The starting design is an antibody Fv modelled against a cytoplasmic protein from Gammaproteobacteria, with both variable domains touching the target.

Target sequence: MAWELESLSKCLSSNANWNVSIDGDCLSITDEDGLDAYVAISGDQILVETLLFATDTVTDVAALNEQILRTHQFVPLTTVAITAIEGQSYYMAFGALSARSTEDSVLLEVETLFANVPVLLQAYAEYLN

Starting design: VH: QVQLVQSGAEVKKPGSSVKVSCKASGYSFNIFSIHWVRQAPGQGLEWMGIIDLLSGSIYYNQRFKGRVTITADESTSTAYMELSSLRSEDTAVYYCARQAGNGTRLIYWGQGTLVTVSS VL: DIVMTQTPLSLSVTPGQPASISCRSSQSLPQVAWFSHLHWYLQKPGQSPQLLIYKISNRYSGVPDRFSGSGSGTDFTLKISRVEAEDVGVYYCMQGLQTPYTFGQGTKLEIK

Modelled complex:
């Protein structure tokens, strides 16, 4: 199955709790808590991403990065990275799927990412200022 | 099922203080910011301040400089806004509102608390 | 402070007709997907405000598709393609870019 932005939008819109819209070359998804995620098709991958917090709000970046590296394998279907947006760095939760993934796998990935975000935020809160 | 329930209406004299509570339920209190917004009778919305519960940071509108104190009690999932040195111009409905998880938009609002300051 | 200026401040519309509300910010608001900081709220008579449109053009849950938002830079617009009686109330734009966060003055929409 080869996903296109329109068919991916229809798939994700089947969840009544999500607000899905096309935003240029990607999809914007918002859950009931106002957590925003973006979904894009990038070559052979579907990428699902959301921002956690800016690096400049972190009291000890090296310590947090060590914690993340040691623990993200226990976060189902979601990993944590640092990305740059407009000259500032952010911690980001993301997942990557094969572009050949089933509808059920795509829905599960997005559900799991949204469920992980509060858990990740609480787990990293002691590093925030 | 997210709810923000505010304390009841208050009548205050000029020079006194008022403390409005905002009890949150239906979500993880510690990770979403709470804003305070007021509305004088017949007037528009005025932003007063924010407590970022994740980081503990608090920011105030300088217009209220020194008169507003925002606090929270995580054990009761309750945010508070205290306005001191009340004036008749502070007569307004005071709202708490919960921010979205990403970005500064206010997705859940309390029912509002009328504070009347009369001499 | 970023000043948000709405026009018109009052609008009287025949049911079924379109309405348009303008919001201008005193500074440019970024339009990067993560950081679109222009939002619209509706306050119906006797109610708390409610989120209507977020990040310029995204309709909040339950908002009918007759509502749309657009704009960039300093100039933003809320449109209602066909006004209905339930649309009465006061509409506010808000910038969430920097503290103090600020609202426009409000636009009161009435049915004629």
């Amino acid at each position: 199955m080869a996903w296109e932005l329109e068919s991916l939008s229809k798939c994700l819109s089947s969840n009544a709790n999500w607000n899905v819209s096309i935003d240029g070359d990607c999809l914007s998804i918002t859950d009931e808590d106002g957590l925003d995620a973006y979904v894009a098709i990038s070559g052979d991958q579907i990428l699902v991403e959301t921002l956690l917090f800016a690096t400049d709000t972190v009291t000890d970046v090296a310590a947090l990065n060590e914690q993340i590296l040691r623990t993200h394998q226990f976060v189902p279907l979601t990993t944590v990275a640092i990305t740059a947006i407009e000259g500032q760095s952010y911690y980001m939760a993301f997942g990557a799927l094969s572009a050949r993934s089933t509808e059920d796998s795509v829905l599960l990935e997005v559900e799991t990412l949204f469920a992980n975000v509060p858990v990740l935020l609480q787990a990293y809160a002691e590093y925030l200022n | 099922q997210v709810q923000l329930v505010q304390s009841g209406a208050e009548v205050k004299k000029p020079g006194s203080s008022v403390k409005v509570s905002c009890k949150a339920s239906g979500y993880s209190f510690n990770i979403f910011s709470i804003h305070w917004v007021r509305q004088a009778p017949g007037q528009g919305l005025e932003w007063m301040g924010i407590i970022d519960l994740l980081s503990g940071s608090i920011y105030y509108n300088q217009r209220f400089k020194g008169r507003v104190t925002i606090t929270a009690d995580e054990s009761t999932s309750t945010a508070y806004m205290e306005l001191s040195s009340l004036r008749s111009e502070d007569t307004a409905v005071y709202y708490c509102a919960r921010q979205a998880g990403n970005g500064t938009r206010l997705i859940y609002w309390g029912q509002g608390t009328l504070v009347t300051v009369s001499s | 402070d970023i000043v948000m200026t709405q026009t018109p401040l009052s609008l009287s519309v025949t049911p079924g007709q379109p309405a348009s509300i303008s919001c201008r910010s005193s500074q440019s608001l970024p339009q990067v997907a993560w950081f679109s900081h222009l939002h619209w709220y509706l306050q119906k008579p006797g109610q708390s405000p409610q989120l209507l449109i977020y990040k310029i053009s995204n309709r909040y849950s339950g908002v009918p598709d007759r509502f749309s938002g657009s704009g960039s830079g300093t100039d933003f617009t809320l449109k209602i393609s066909r006004v209905e009686a339930e649309d009465v109330g006061v509409y506010y734009c808000m910038q969430g870019l920097q503290t103090p966060y600020t609202f426009g003055q409000g636009t009161k929409l009435e049915i004629k």

Antibody residues carry the prefix VH or VL, and all others belong to the target. Numbering is sequential along each chain. CDR-H3 runs along target residues E32 to D36, making backbone hydrogen bonds and salt bridges. VH I31 and VH L54 lie against a largely helical stretch from P118 to L128. CDR-L1 covers a strand surface that includes Y38, L51 and I85, while CDR-L2 reaches N19, S21 and D36.

Structures and effects alike are computed, so each verdict rests on a predicted interface and not on an experiment. Each design is made from, and compared with, the best one so far, called the parent sequence.

The first design carries VH L54→E, and its predicted effect is negative. In the parent sequence, this CDR-H2 leucine rests against L121, A125 and L128. With glutamate, the antibody cannot be placed reliably on the target. A likely reason is that these nonpolar side chains offer a carboxylate nothing in exchange for the water it would shed.

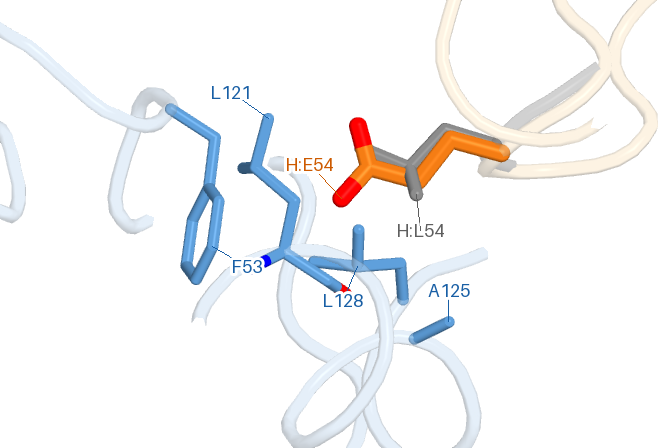
VH L54→E is laid onto the starting pose, with the old side chain in gray, the new one in orange, and target residues F53, L121, A125 and L128 in blue. The close-ups each come from a single predicted structure, whose polar contacts are dashed; the text goes by what most predictions agree on, which may be fewer bonds.

VH I107→T, in CDR-H3, also has a negative predicted effect. The isoleucine touches D33 in a target loop, whereas the threonine design has no dependable modelled position. There are therefore no new contacts to explain the result, and the starting design remains the parent sequence.

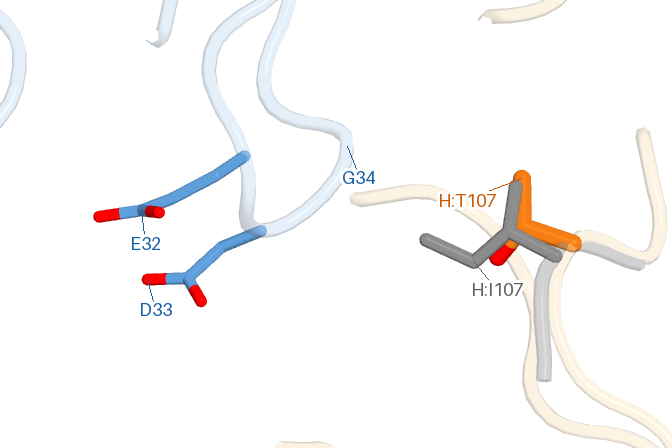
VH I107→T is shown beside target residues E32, D33 and G34.

For VL A33→R, the predicted effect is strongly positive. The CDR-L1 alanine touches Y38 and hydrogen-bonds to it through its backbone. Arginine keeps both interactions, extends to C26 and forms a salt bridge with D25. Bringing a positive charge to this acidic edge probably outweighs the loss of contacts between VH L54 and A125 and between VH N102 and L35. The mutation is carried forward.

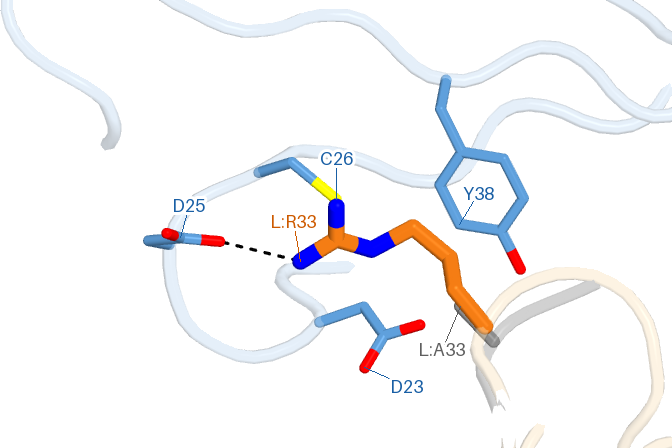
VL A33→R is shown with target residues D23, D25, C26 and Y38.

The next design combines VH S57→R with VH G101→L, and the predicted effect is positive. In CDR-H2, serine only grazes N129, while arginine lies against it and hydrogen-bonds to its backbone. In CDR-H3, leucine preserves the glycine's backbone hydrogen bonds with D33 and G34 and adds nonpolar contact with L35 and L121. The contacts lost in the previous design return, although VH I107 loosens from D33. Either mutation could account for the gain, and both enter the parent sequence.

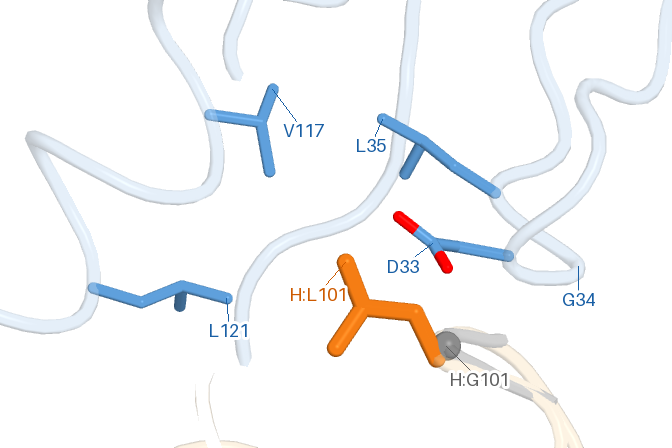
VH G101→L is shown among target residues D33, G34, L35, V117 and L121.

A positive effect is predicted for VL V32→T in CDR-L1. Valine and threonine both sit against E86. Elsewhere, VH I31 gains contact with L121 and VL N58 loses its hydrogen bond to S21. A hydroxyl may suit the acidic neighbour better than a methyl group does, but the contacts give no clear explanation. The threonine is retained.

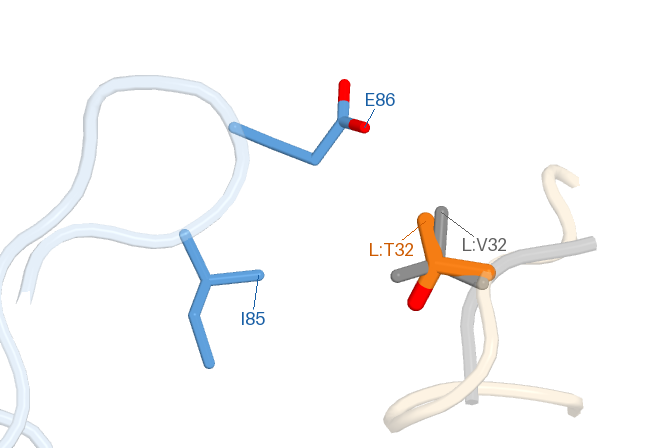
VL V32→T is shown next to target residues I85 and E86.

With VH L101→I, the predicted effect is about neutral. Isoleucine maintains the backbone hydrogen bonds with D33 and G34 and the contact with L35, and its side chain touches D33 in place of L121. The site appears to accept either aliphatic shape. The parent sequence keeps leucine.

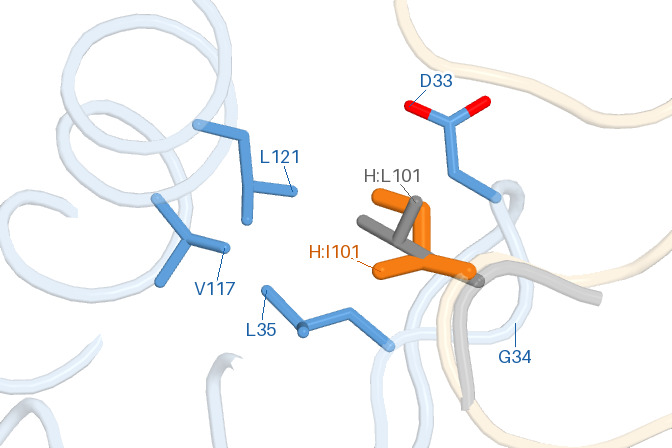
VH L101→I is shown with target residues D33, G34, L35, V117 and L121.

VH L54→Y gives a negative predicted effect. Tyrosine still meets L121, A125 and L128, and it adds contact with F53 and a hydrogen bond to the L121 backbone. However, nearby VH R57 no longer rests against N129. The larger ring may disturb the seating of CDR-H2, which would explain why the added contacts bring no benefit.

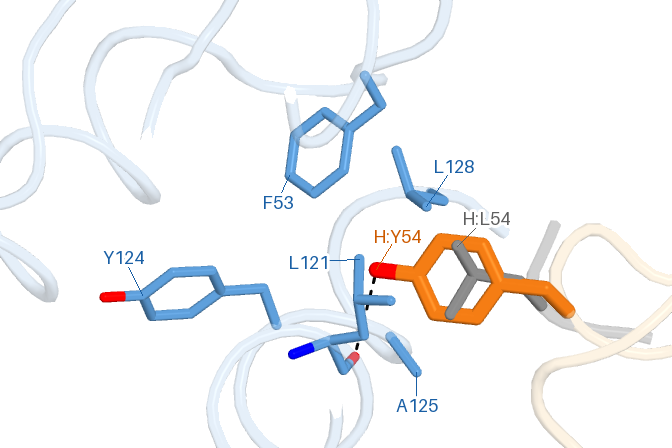
VH L54→Y is shown against target residues F53, L121, Y124, A125 and L128.

The predicted effect of VH L101→N is strongly negative. Asparagine still touches L35 but loses L121 and the backbone hydrogen bonds with D33 and G34. Its neighbour VH N102 gives up its backbone bond with G34 and its contact with L35, and VL R33 loses a salt bridge that it makes with D23 in the parent sequence. Because asparagine is close to leucine in size, its polarity is the likelier problem in this nonpolar spot.

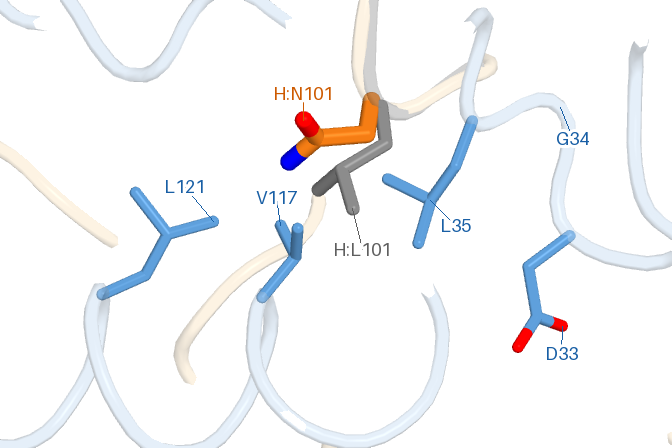
VH L101→N is shown among target residues D33, G34, L35, V117 and L121.

One position along, VH N102→F has a strongly negative predicted effect. The asparagine pairs its backbone with that of G34, hydrogen-bonds to T50 and to the backbones of D36 and L51, and fits against L35 and D36. Phenylalanine replaces all of this with a contact to L51, and the salt bridge from VL R33 to D23 also disappears. The site seems to need a compact amide, whose hydrogen bonds a phenyl ring cannot supply.

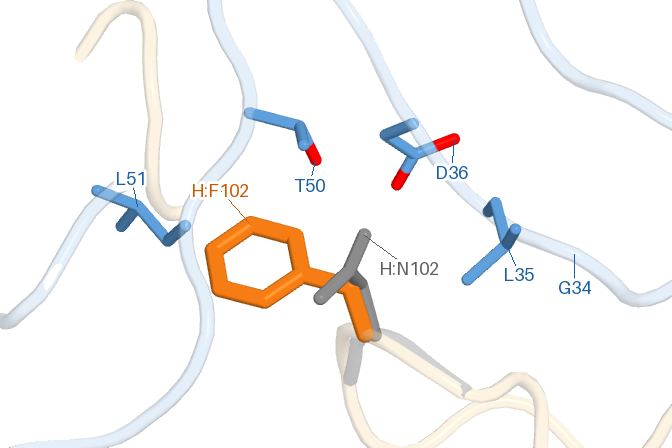
VH N102→F is shown with target residues G34, L35, D36, T50 and L51.

For VH R105→H, also in CDR-H3, the predicted effect is negative. Arginine forms a salt bridge with D36 and a hydrogen bond to the G34 backbone, whereas histidine makes no lasting contact with the target. Hydrogen bonds from VH L101 to G34 and from VL K55 to Y38 are lost too. Histidine is probably too short, and too seldom charged, to stand in for arginine.

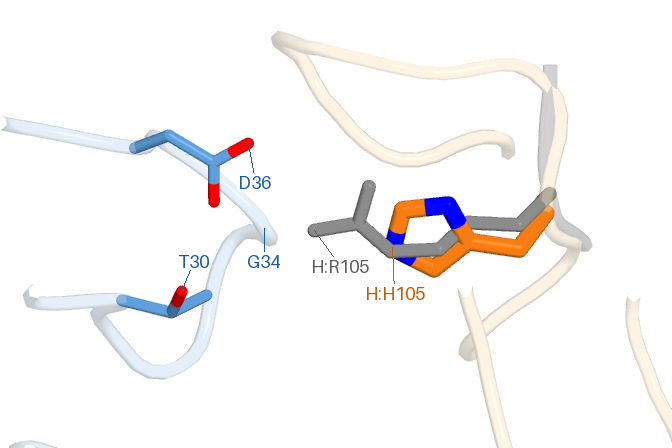
VH R105→H is shown near target residues T30, G34 and D36.

VH I107→Q produces a positive predicted effect. In the current parent sequence, isoleucine only brushes D33 and G34, and glutamine is just as loosely engaged with these and with E32. VH L101 gains side-chain contact with D33 but loses its backbone bond with G34, and VH R98 loses its salt bridge and hydrogen bond to D33. These changes do not explain the improvement. Nor is polarity alone a convincing reason, since threonine is unfavourable here in the starting design. Glutamine joins the parent sequence.

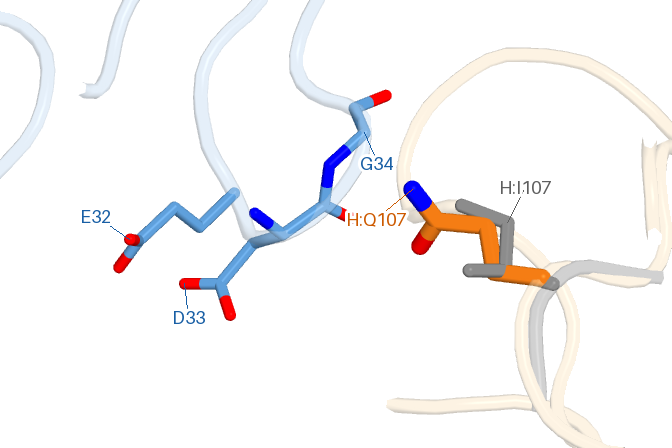
VH I107→Q is shown beside target residues E32, D33 and G34.

When VH L101→N is made in this new parent sequence, the predicted effect is again strongly negative. Asparagine holds the backbone bond with D33 and the contact with L35, but lacks leucine's close fit against D33 and L121. VH R98 recovers its bonds to D33, and VH Q107 gains a hydrogen bond to the E32 backbone. That these polar gains do not compensate supports a need for a hydrophobic side chain at VH position 101.

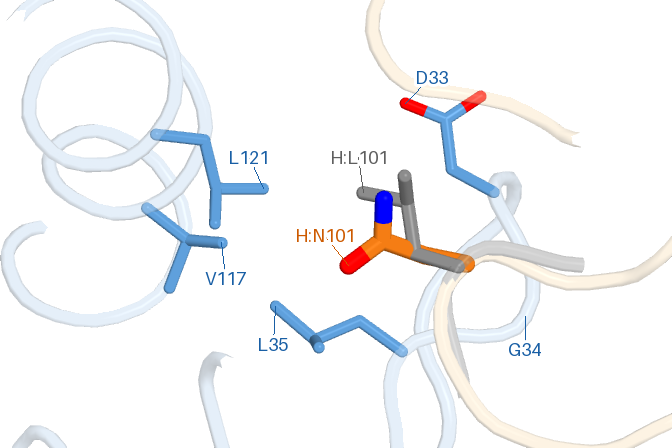
VH L101→N is shown with target residues D33, G34, L35, V117 and L121.

Repeating VH L54→Y in the same parent sequence gives a strongly negative predicted effect. As before, tyrosine keeps the leucine's partners, reaches F53 and bonds to the L121 backbone, while VH R57 loses its close contact with N129. Taken with the glutamate design, this suggests that the patch prefers a nonpolar side chain of moderate size.

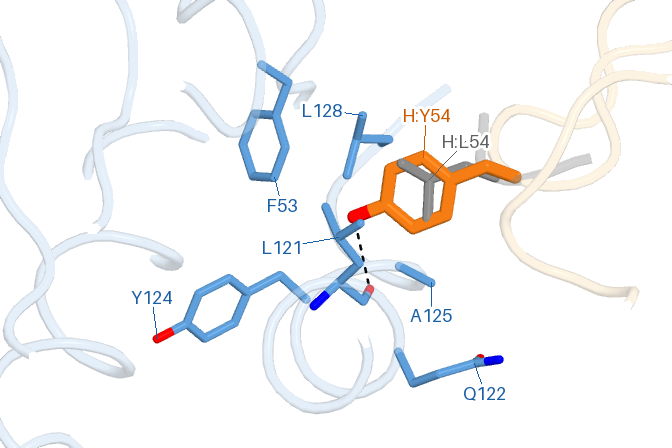
VH L54→Y is shown against target residues F53, L121, Q122, Y124, A125 and L128.

At the base of CDR-H3, VH R98→N is predicted to have a strongly negative effect. The arginine only skims E32 and D33 in the parent sequence, and asparagine has no consistent target contact. VH Q107 and VH Y108 both gain hydrogen bonds to the E32 backbone, so direct contacts do not account for so large a drop. Arginine may help through its charge near the acidic loop, or by supporting the shape of CDR-H3.

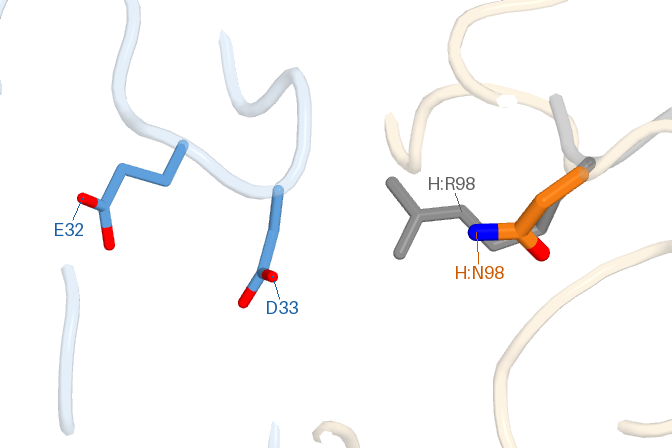
VH R98→N is shown near target residues E32 and D33.

Pairing VH L101→I with VH Y108→H leaves the prediction essentially unchanged. Isoleucine keeps the backbone bond with D33 and the contacts with D33 and L35, but not the one with L121. At the end of CDR-H3, tyrosine's marginal contact with E32 gives way to no stable contact for histidine, and VH R98 regains its salt bridge with D33. The result agrees with the earlier tolerance of isoleucine, and neither mutation is kept.

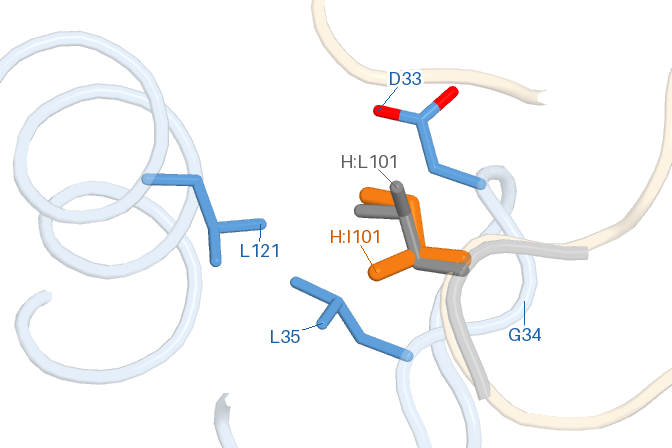
VH L101→I is shown with target residues D33, G34, L35 and L121.

The best design overall carries VH S57→R, VH G101→L, VH I107→Q, VL V32→T and VL A33→R. Their combined predicted effect relative to the start is strongly positive, and the interface is modelled with confidence.

Final design: VH: QVQLVQSGAEVKKPGSSVKVSCKASGYSFNIFSIHWVRQAPGQGLEWMGIIDLLSGRIYYNQRFKGRVTITADESTSTAYMELSSLRSEDTAVYYCARQALNGTRLQYWGQGTLVTVSS VL: DIVMTQTPLSLSVTPGQPASISCRSSQSLPQTRWFSHLHWYLQKPGQSPQLLIYKISNRYSGVPDRFSGSGSGTDFTLKISRVEAEDVGVYYCMQGLQTPYTFGQGTKLEIK

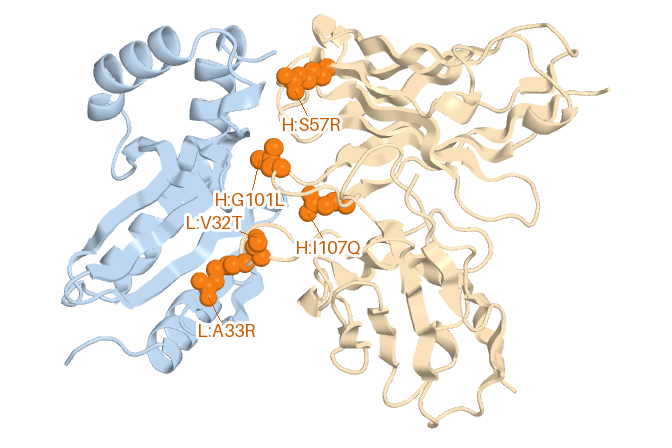
The whole final complex is shown with the target in pale blue, the antibody in pale orange, and the side chains that differ from the start as orange spheres.

Against this target, the predictions favor a CDR-H3 that follows the backbone from D33 to D36. It does best with leucine or isoleucine at VH 101 against L35, a hydrogen-bonding asparagine at VH 102, and arginine at VH 105 to pair with D36. Arginine is also favored at VL 33, facing D23 and D25, and at VH 98, despite little direct contact there. The patch formed by L121, A125 and L128 suits leucine at VH 54. Threonine at VL 32 and glutamine at VH 107 help for less evident reasons, while arginine at VH 57 is supported only together with leucine at VH 101. The aromatic VL W34 and VL F35 cover L51 and I85 in both the starting and final designs, though no mutation tests them.

The predictions argue against glutamate or tyrosine at VH 54, a polar amide at VH 101, an aromatic ring at VH 102, threonine at VH 107, and shorter, largely uncharged replacements for the arginines at VH 98 and VH 105.